# Mutating a minibinder against a secondary thiamine-phosphate synthase enzyme

The target was a secondary thiamine-phosphate synthase enzyme from unclassified Chloroflexota.

Target sequence: MVQTQTITLDSDGGFATINVTDPLRELLAASGIRAGLATVYYQHTTGGVLVTEQEAGVLADLEDVLQELIPVERDYRHHLRAVDFNGHAHIRAALFGPSVTIPVADGQLLLGRYQEILVLDMQTERAPRSVVLQILGE

Starting binder: DEYDFTPEHLANVARYAKKRMDKAQRKIDKHGLGQLQPILNQARNLEAMFDAADKDMRIALLRGMILTLGELRRKIEAEIAAQ

Co-folded model of the target and the binder:
């Protein structure tokens, strides 16, 4: 059995985090799937998906570390080729990856107590973003 | 380069370039870097030509702004680090 939902999230960009744990739980509950795999896939090249604690200090530290290692202001070669200023978002996204997979058992996502599923959007402008939720199982 | 740049994309990048120019102006003013003002003025001159330009010229102007702002950023950072 496969259940798939595509959702559109309005995002301001920059360093926007959007929690998708509850939407995924709702899809799981509606699916009737009791055991399998659930995945979240970000359909853009300028962001990614994390499983992390949704805590303001951790998120601020993440933004600070990303700024130190992959700064927004660097002169990325992508900018001249694509006529853009979003090179940092592409490089950061490539390191995170576009998806996570969560095991499903007894009709539940096997998330730890402090684990939340966050979409991270680092694109330079506000726009709607496309996220795929998919559950495979029985 | 084989990109098909929409007018909306080009306008969005021009707005972002203007924000970068405004930020550079604030740093020049805050740190007394008036010797770098001519470089920022070059970028603003390119930006001022954007609205009247056709598509091909807009692409060229934005590439010029990207190069000029990169040079300016590197010089600003070097001057601040030397203080």
């Amino acid at each position: 059995m496969v259940q798939t939902q595509t959702i559109t999230l309005d995002s301001d960009g920059g360093f926007a985090t959007i929690n998708v744990t509850d939407p995924l739980r709702e899809l799981l509950a509606a699916s009737g799937i009791r055991a399998g795999l659930a995945t979240v896939y970000y359909q853009h090249t300028t962001g990614g998906v994390l499983v992390t604690e949704q805590e303001a200090g951790v998120l601020a530290d993440l933004e600070d570390v990303l700024q130190e290692l992959i700064p927004v202001e660097r002169d990325y070669r992508h900018h001249l080729r694509a006529v853009d200023f979003n090179g940092h978002a592409h490089i950061r996204a490539a390191l995170f990856g576009p998806s996570v997979t969560i095991p499903v058992a007894d009709g539940q996502l096997l998330l730890g107590r402090y684990q939340e599923i966050l979409v991270l959007d680092m694109q330079t402008e506000r726009a709607p973003r496309s996220v795929v939720l998919q559950i495979l199982g029985e | 380069d084989e990109y098909d740049f929409t007018p909306e994309h080009l306008a969005n990048v021009a707005r972002y370039a203007k924000k970068r120019m405004d930020k550079a102006q604030r740093k020049i003013d805050k740190h007394g870097l008036g010797q770098l003002q001519p470089i920022l003025n070059q970028a603003r001159n390119l930006e001022a030509m954007f609205d009247a330009a056709d598509k091909d010229m807009r692409i060229a102007l934005l590439r010029g702004m990207i190069l000029t702002l990169g040079e300016l950023r590197r010089k600003i950072e070097a001057e601040i680090a030397a203080q």

Binding was never measured; all structures and outcomes described here are computational predictions.

## L67R and R73S

The L67R/R73S mutant ranked level with the starting design, which remained the incumbent. Arginine at binder position 67 touched target L80, as leucine had. Serine at 73 stayed against target E73 but lost the hydrogen bond to its backbone and the salt bridge to target D75, suggesting that these bonds were dispensable.

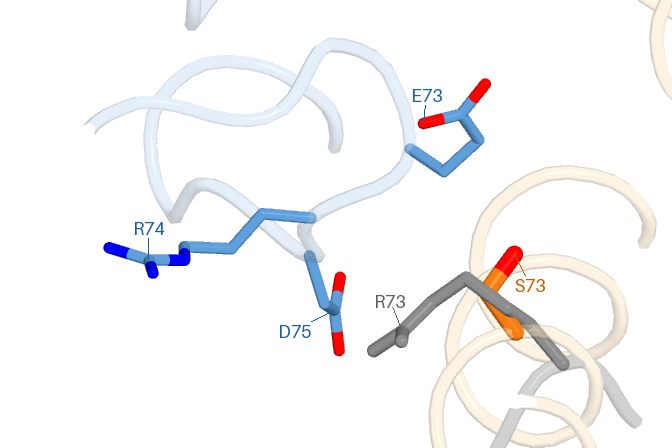
R73S beside target E73, R74 and D75, with the old side chain gray, the new one orange and target residues blue. In every panel, a dashed line is a polar contact in that particular model; the text follows the consensus of the predictions, so the two can differ.

## D1G, Y16K and R73K

Combining D1G, Y16K and R73K left predicted binding essentially unchanged. Binder G1 gave up a salt bridge to target R81, and K73 only grazed target E73. Binder K16 kept contact with target F85 while adding hydrogen bonds to T124 and a salt bridge to E125. Gains and losses may have cancelled.

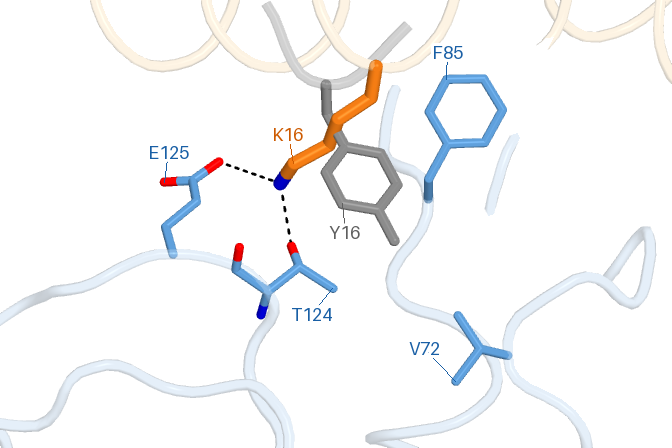
Y16K with target V72, F85, T124 and E125.

## N12R and R63E

With N12R and R63E, the design ranked far lower, and no reliable complex emerged. Binder N12 had hydrogen-bonded to target E125, and R63 to the backbone of target L80 and R81. Glutamate cannot donate such bonds to backbone carbonyls, one possible cause of the decline.

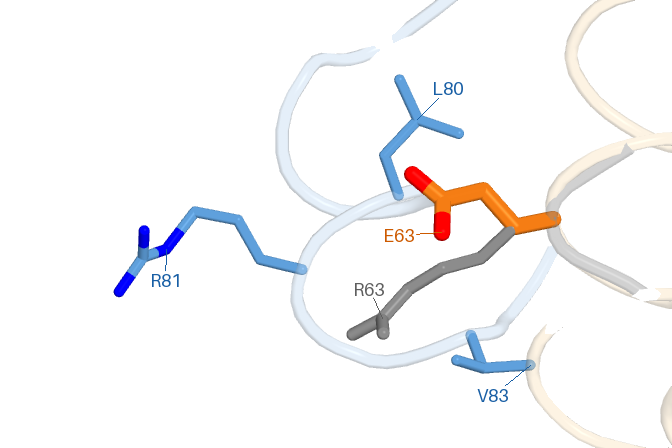
R63E overlaid on the incumbent's pose, near target L80, R81 and V83.

## Y16T, A17R and R74M

Y16T, A17R and R74M together were predicted to diminish binding sharply, leaving the placement uncertain. Binder Y16 and A17 had both rested against target F85, where arginine may have been too large to replace alanine. Methionine also removed the charge that had paired binder R74 with target D75.

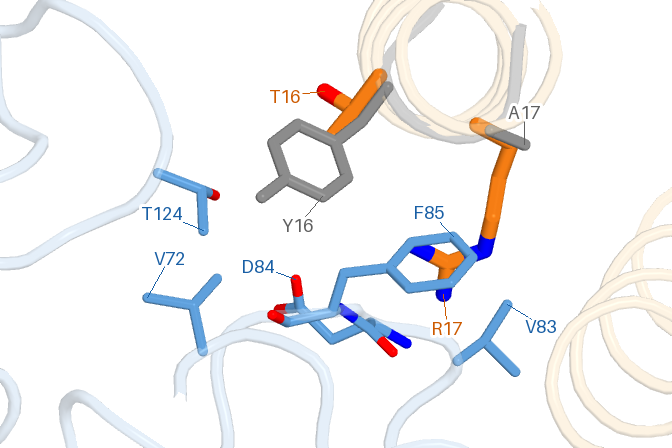
Y16T and A17R overlaid on the incumbent's pose, near target V72, V83, D84, F85 and T124.

## L10W, R63F and R74K

The mutant carrying L10W, R63F and R74K ranked much lower and could not be placed dependably. Phenylalanine lacked the hydrogen-bond donors of binder R63. Binder L10, in helix 1, had only brushed target V83, so tryptophan there may have disturbed the binder's own packing.

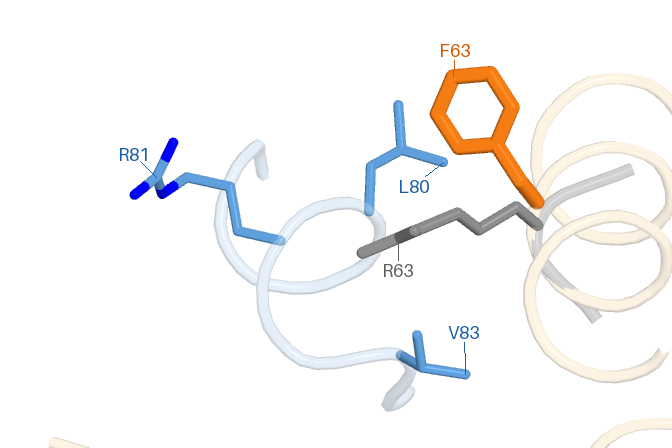
R63F overlaid on the incumbent's pose, near target L80, R81 and V83.

## F5W, L10F and R73K

A large drop in rank followed F5W, L10F and R73K, with no trustworthy binding geometry. Since R73K had been tolerated earlier, suspicion fell on the larger rings at binder positions 5 and 10, which may have crowded the region around target A82 and V83.

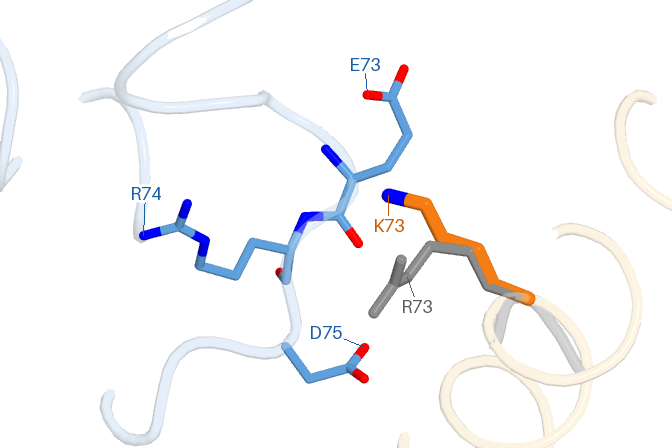
R73K overlaid on the incumbent's pose, near target E73, R74 and D75.

## L10V, I59L and R63Q

L10V, I59L and R63Q ranked far below the incumbent, with the arrangement unresolved. Binder L10 and I59 had made only marginal contact with target V83. Losing the charge and reach of binder R63 was a plausible cause, as was altered packing at position 10.

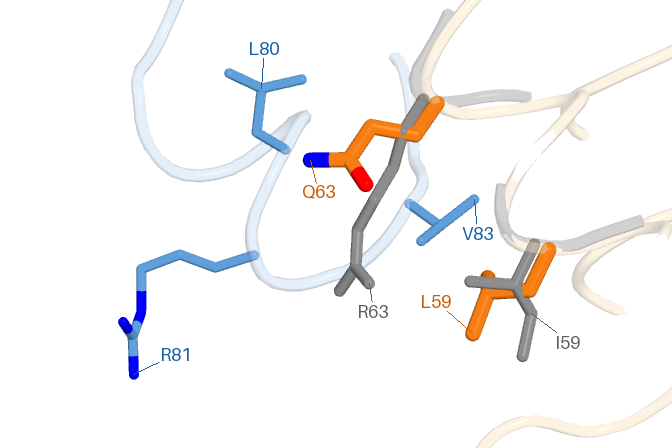
R63Q and I59L overlaid on the incumbent's pose, near target L80, R81 and V83.

## F5H and K27L

F5H with K27L was predicted to boost binding, and this mutant became the incumbent. In the binder's N-terminal loop, F5 had lain against target A82 and V83; histidine kept the V83 contact and hydrogen-bonded to the A82 backbone. Binder position 27 made no persistent target contact, but R20 and K23 on the same helix gained, respectively, a salt bridge and packing with target E73. Either mutation could have contributed.

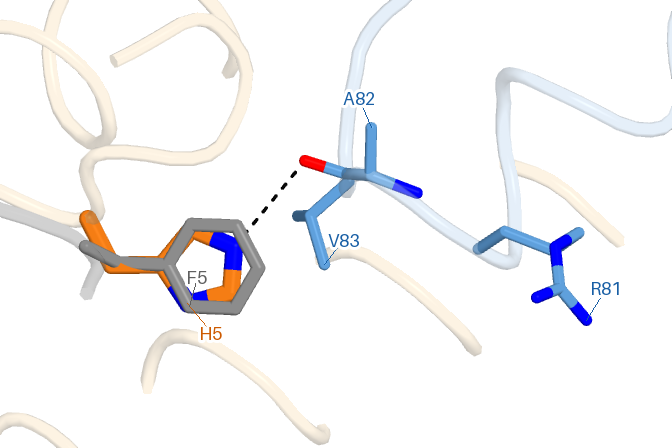
F5H with target R81, A82 and V83.

## E2Y, Y16E and I66M

The E2Y/Y16E/I66M mutant ranked lower. Binder position 2 stayed clear of the target, while M66 retained isoleucine's contacts with target H79, L80, V83 and F85 and added D84. Binder E16 kept target F85 but lost T124, and R20 parted from target E73. A new negative charge near target E125 may have been unfavorable.

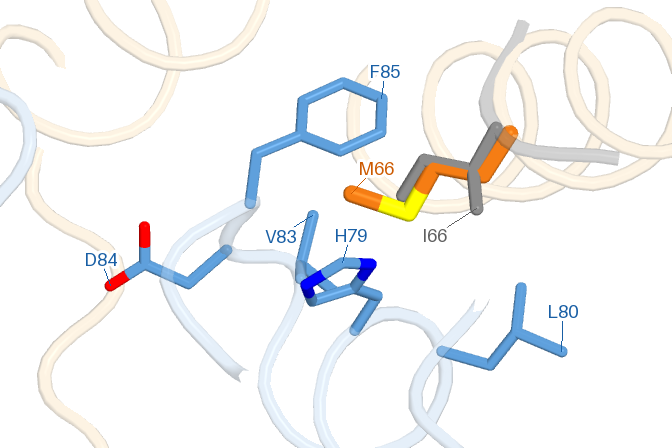
I66M with target H79, L80, V83, D84 and F85.

## R20H, I59V and L67G

Predicted binding diminished with R20H, I59V and L67G, and the model found no convincing fit. Histidine probably could not sustain the salt bridge from binder R20 to target E73. Glycine removed the binder side chain covering target L80 and may also have loosened helix 3.

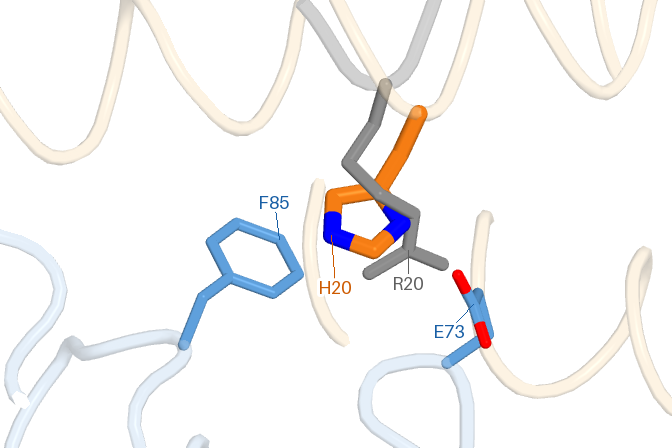
R20H with target E73 and F85.

## Y3L, R20Q and R63H

Y3L, R20Q and R63H sent the design far down the ranking, its orientation undetermined. Binder Y3 had touched target A82, R20 had engaged E73 and F85, and R63 had engaged L80 and V83. Shortening both arginines and removing their charge may have cost too much on this acidic surface.

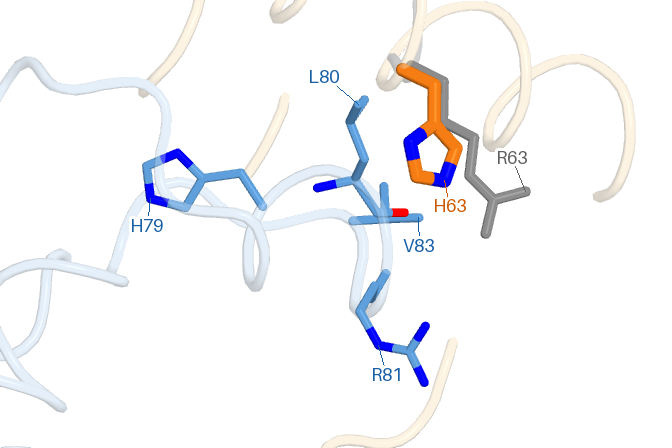
R63H overlaid on the incumbent's pose, near target H79, L80, R81 and V83.

## Y3G and L10P

The pair Y3G and L10P ranked much lower, yielding no credible complex. Glycine removed the binder ring that had met target A82, and proline, lacking a backbone NH, may have distorted helix 1.

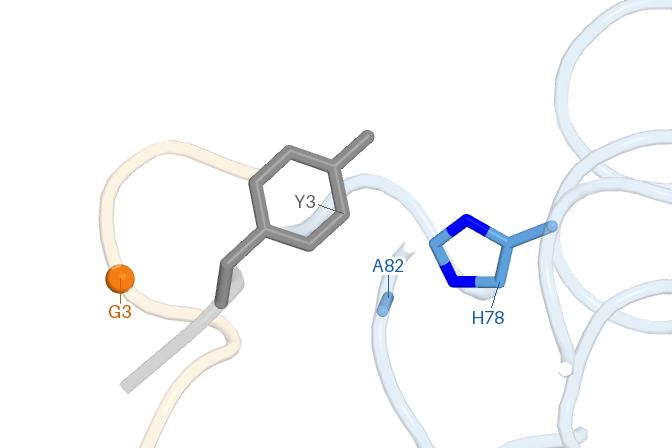
Y3G overlaid on the incumbent's pose, near target H78 and A82.

## R20H and I66N

R20H and I66N were predicted to diminish binding greatly, and the binder's position became uncertain. Besides losing R20, the binder now offered a small polar amide where I66 had nestled among target H79, L80, V83 and F85. That largely nonpolar patch probably suited asparagine poorly.

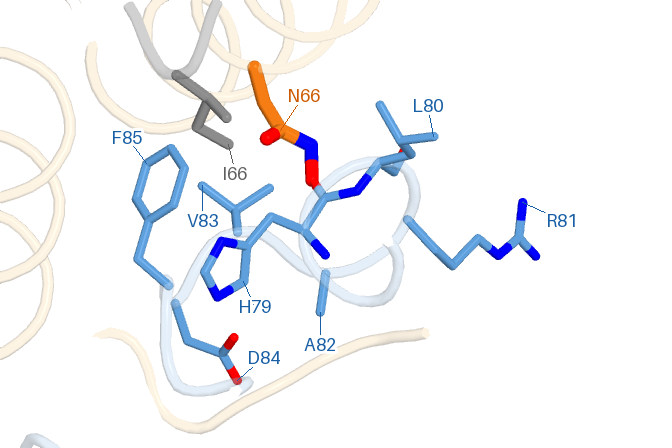
I66N with target H79, L80, R81, A82, V83, D84 and F85.

## H9K and R63K

Introducing H9K and R63K gave a higher-ranking mutant and a new incumbent. Binder H9 had touched target D84 and bonded to the V83 backbone; K9 bonded instead to the A82 backbone, which binder H5 released. Binder K63 lost arginine's hydrogen bond to target L80 but lay along L80 and V83. A long, positive side chain thus seemed more important at 63 than that particular bond, though the gain could not be assigned to either mutation.

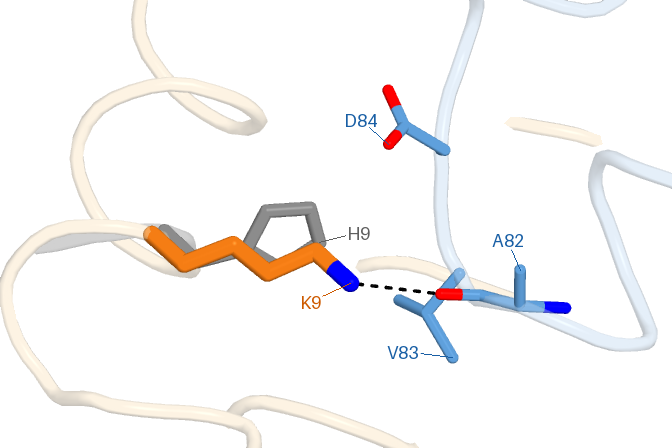
H9K with target A82, V83 and D84.

## V13N and R73E

V13N combined with R73E ranked far lower. Binder N13 preserved valine's contacts with target D84 and F85, adding hydrogen bonds to D84 and the F85 backbone. The binder's new glutamate at 73, however, lost arginine's bonds to target E73 and D75, and binder R20 lost its salt bridge. As serine and lysine had been tolerated at 73, repulsion from these target acids was a likely explanation.

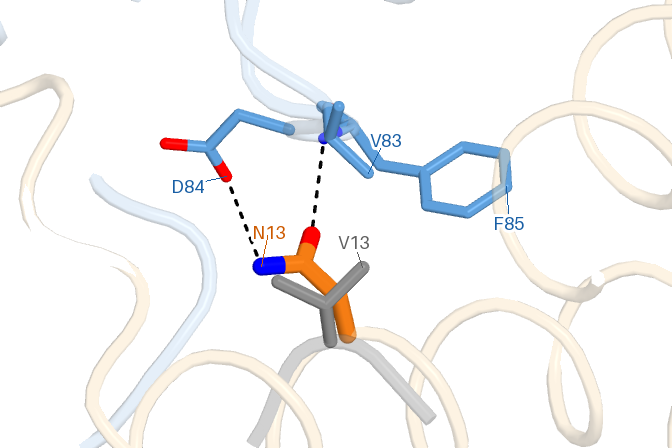
V13N with target V83, D84 and F85.

## V13D and A17Y

The V13D/A17Y mutant fell far below the incumbent and had no well-defined binding mode. Aspartate put a negative charge on the binder beside target D84, while tyrosine may have overfilled the space between binder position 17 and target F85.

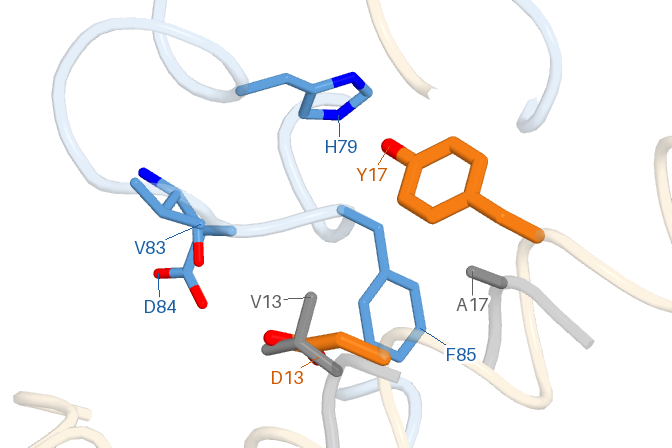
V13D and A17Y with target H79, V83, D84 and F85.

## V13N, Y16Q and M49Q

V13N, Y16Q and M49Q were predicted to boost binding and were carried forward. Binder N13 again hydrogen-bonded to target D84 and the F85 backbone, strengthening the case against R73E. Binder Q16 kept tyrosine's contacts with target F85 and T124, and Q49, in helix 2, made no lasting contact.

Nearby, binder N12 gained a hydrogen bond to target T124, and R20 exchanged target E73 for bonds to the V72 and F85 backbone, while K9 lost its bond to A82. This reorganized polar network may have accounted for the improvement.

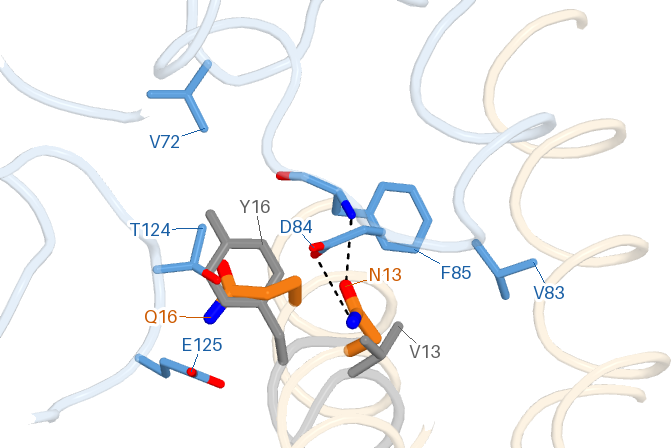
V13N and Y16Q with target V72, V83, D84, F85, T124 and E125.

## E2K, I59L and L62V

With E2K, I59L and L62V, the mutant ranked higher and replaced the incumbent. Binder K2 stayed off the target, and L59 and V62 touched target V83 as their predecessors had. Binder Q16 gained a hydrogen bond to the target T124 backbone, but contacts at the mutated positions did not explain the result.

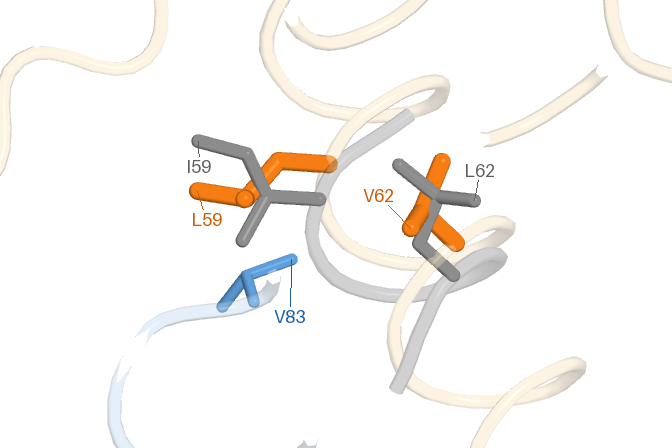
I59L and L62V with target V83.

## N12R, N13R and V62F

N12R, N13R and V62F were predicted to diminish binding severely, with no secure placement. The arginines replaced compact binder amides that had bonded to target T124, D84 and F85, and phenylalanine added bulk beside target V83. Crowding may have outweighed any attraction to the target's acids.

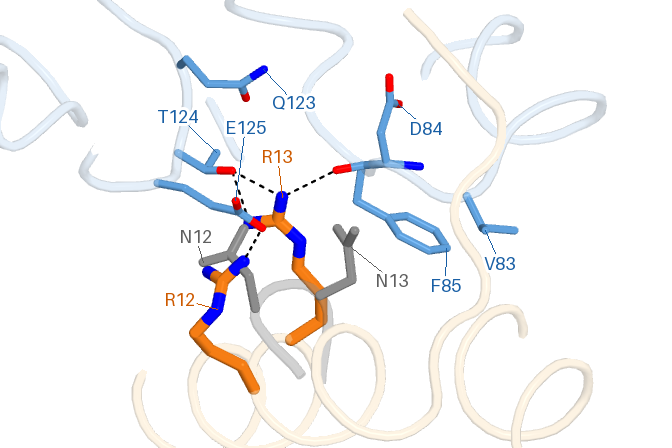
N13R and N12R with target V83, D84, F85, Q123, T124 and E125.

## What the target asks of a binder

The best design carried E2K, F5H, H9K, V13N, Y16Q, K27L, M49Q, I59L, L62V and R63K. It ranked far above the start, with a confidently predicted interface.

Final binder: DKYDHTPEKLANNARQAKKRMDKAQRLIDKHGLGQLQPILNQARNLEAQFDAADKDMRLALVKGMILTLGELRRKIEAEIAAQ

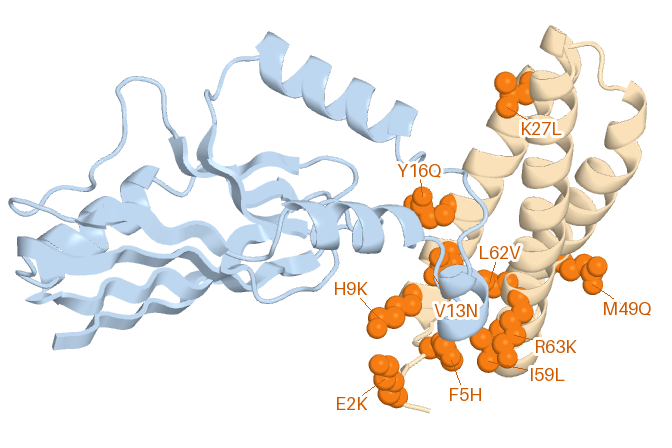
The final complex, with the target pale blue, the binder pale orange and side chains that differ from the start as orange spheres.

Because mutations came in groups, preferences at single positions remained inferences. The predictions favored nonpolar cover for target L80, V83 and F85, supplied by binder L59, V62, I66, L67 and a small A17, together with a long, positive side chain at 63. In the binder's N-terminal loop, Y3 and H5 met target A82 and V83.

Around this patch, they favored neutral amides at binder positions 12, 13 and 16, hydrogen-bonding to target D84, F85 and T124. Binder R20 bonded to the target backbone, while K23 and R74 paired with target E73 and D75.

The predictions argued against acids at binder positions 13, 16, 63 and 73, added bulk at 12, 13, 17 and 62, and a small polar residue at 66. Every mutant that replaced binder Y3, L10, R20 or R74 also ranked lower, so the predictions favored keeping them.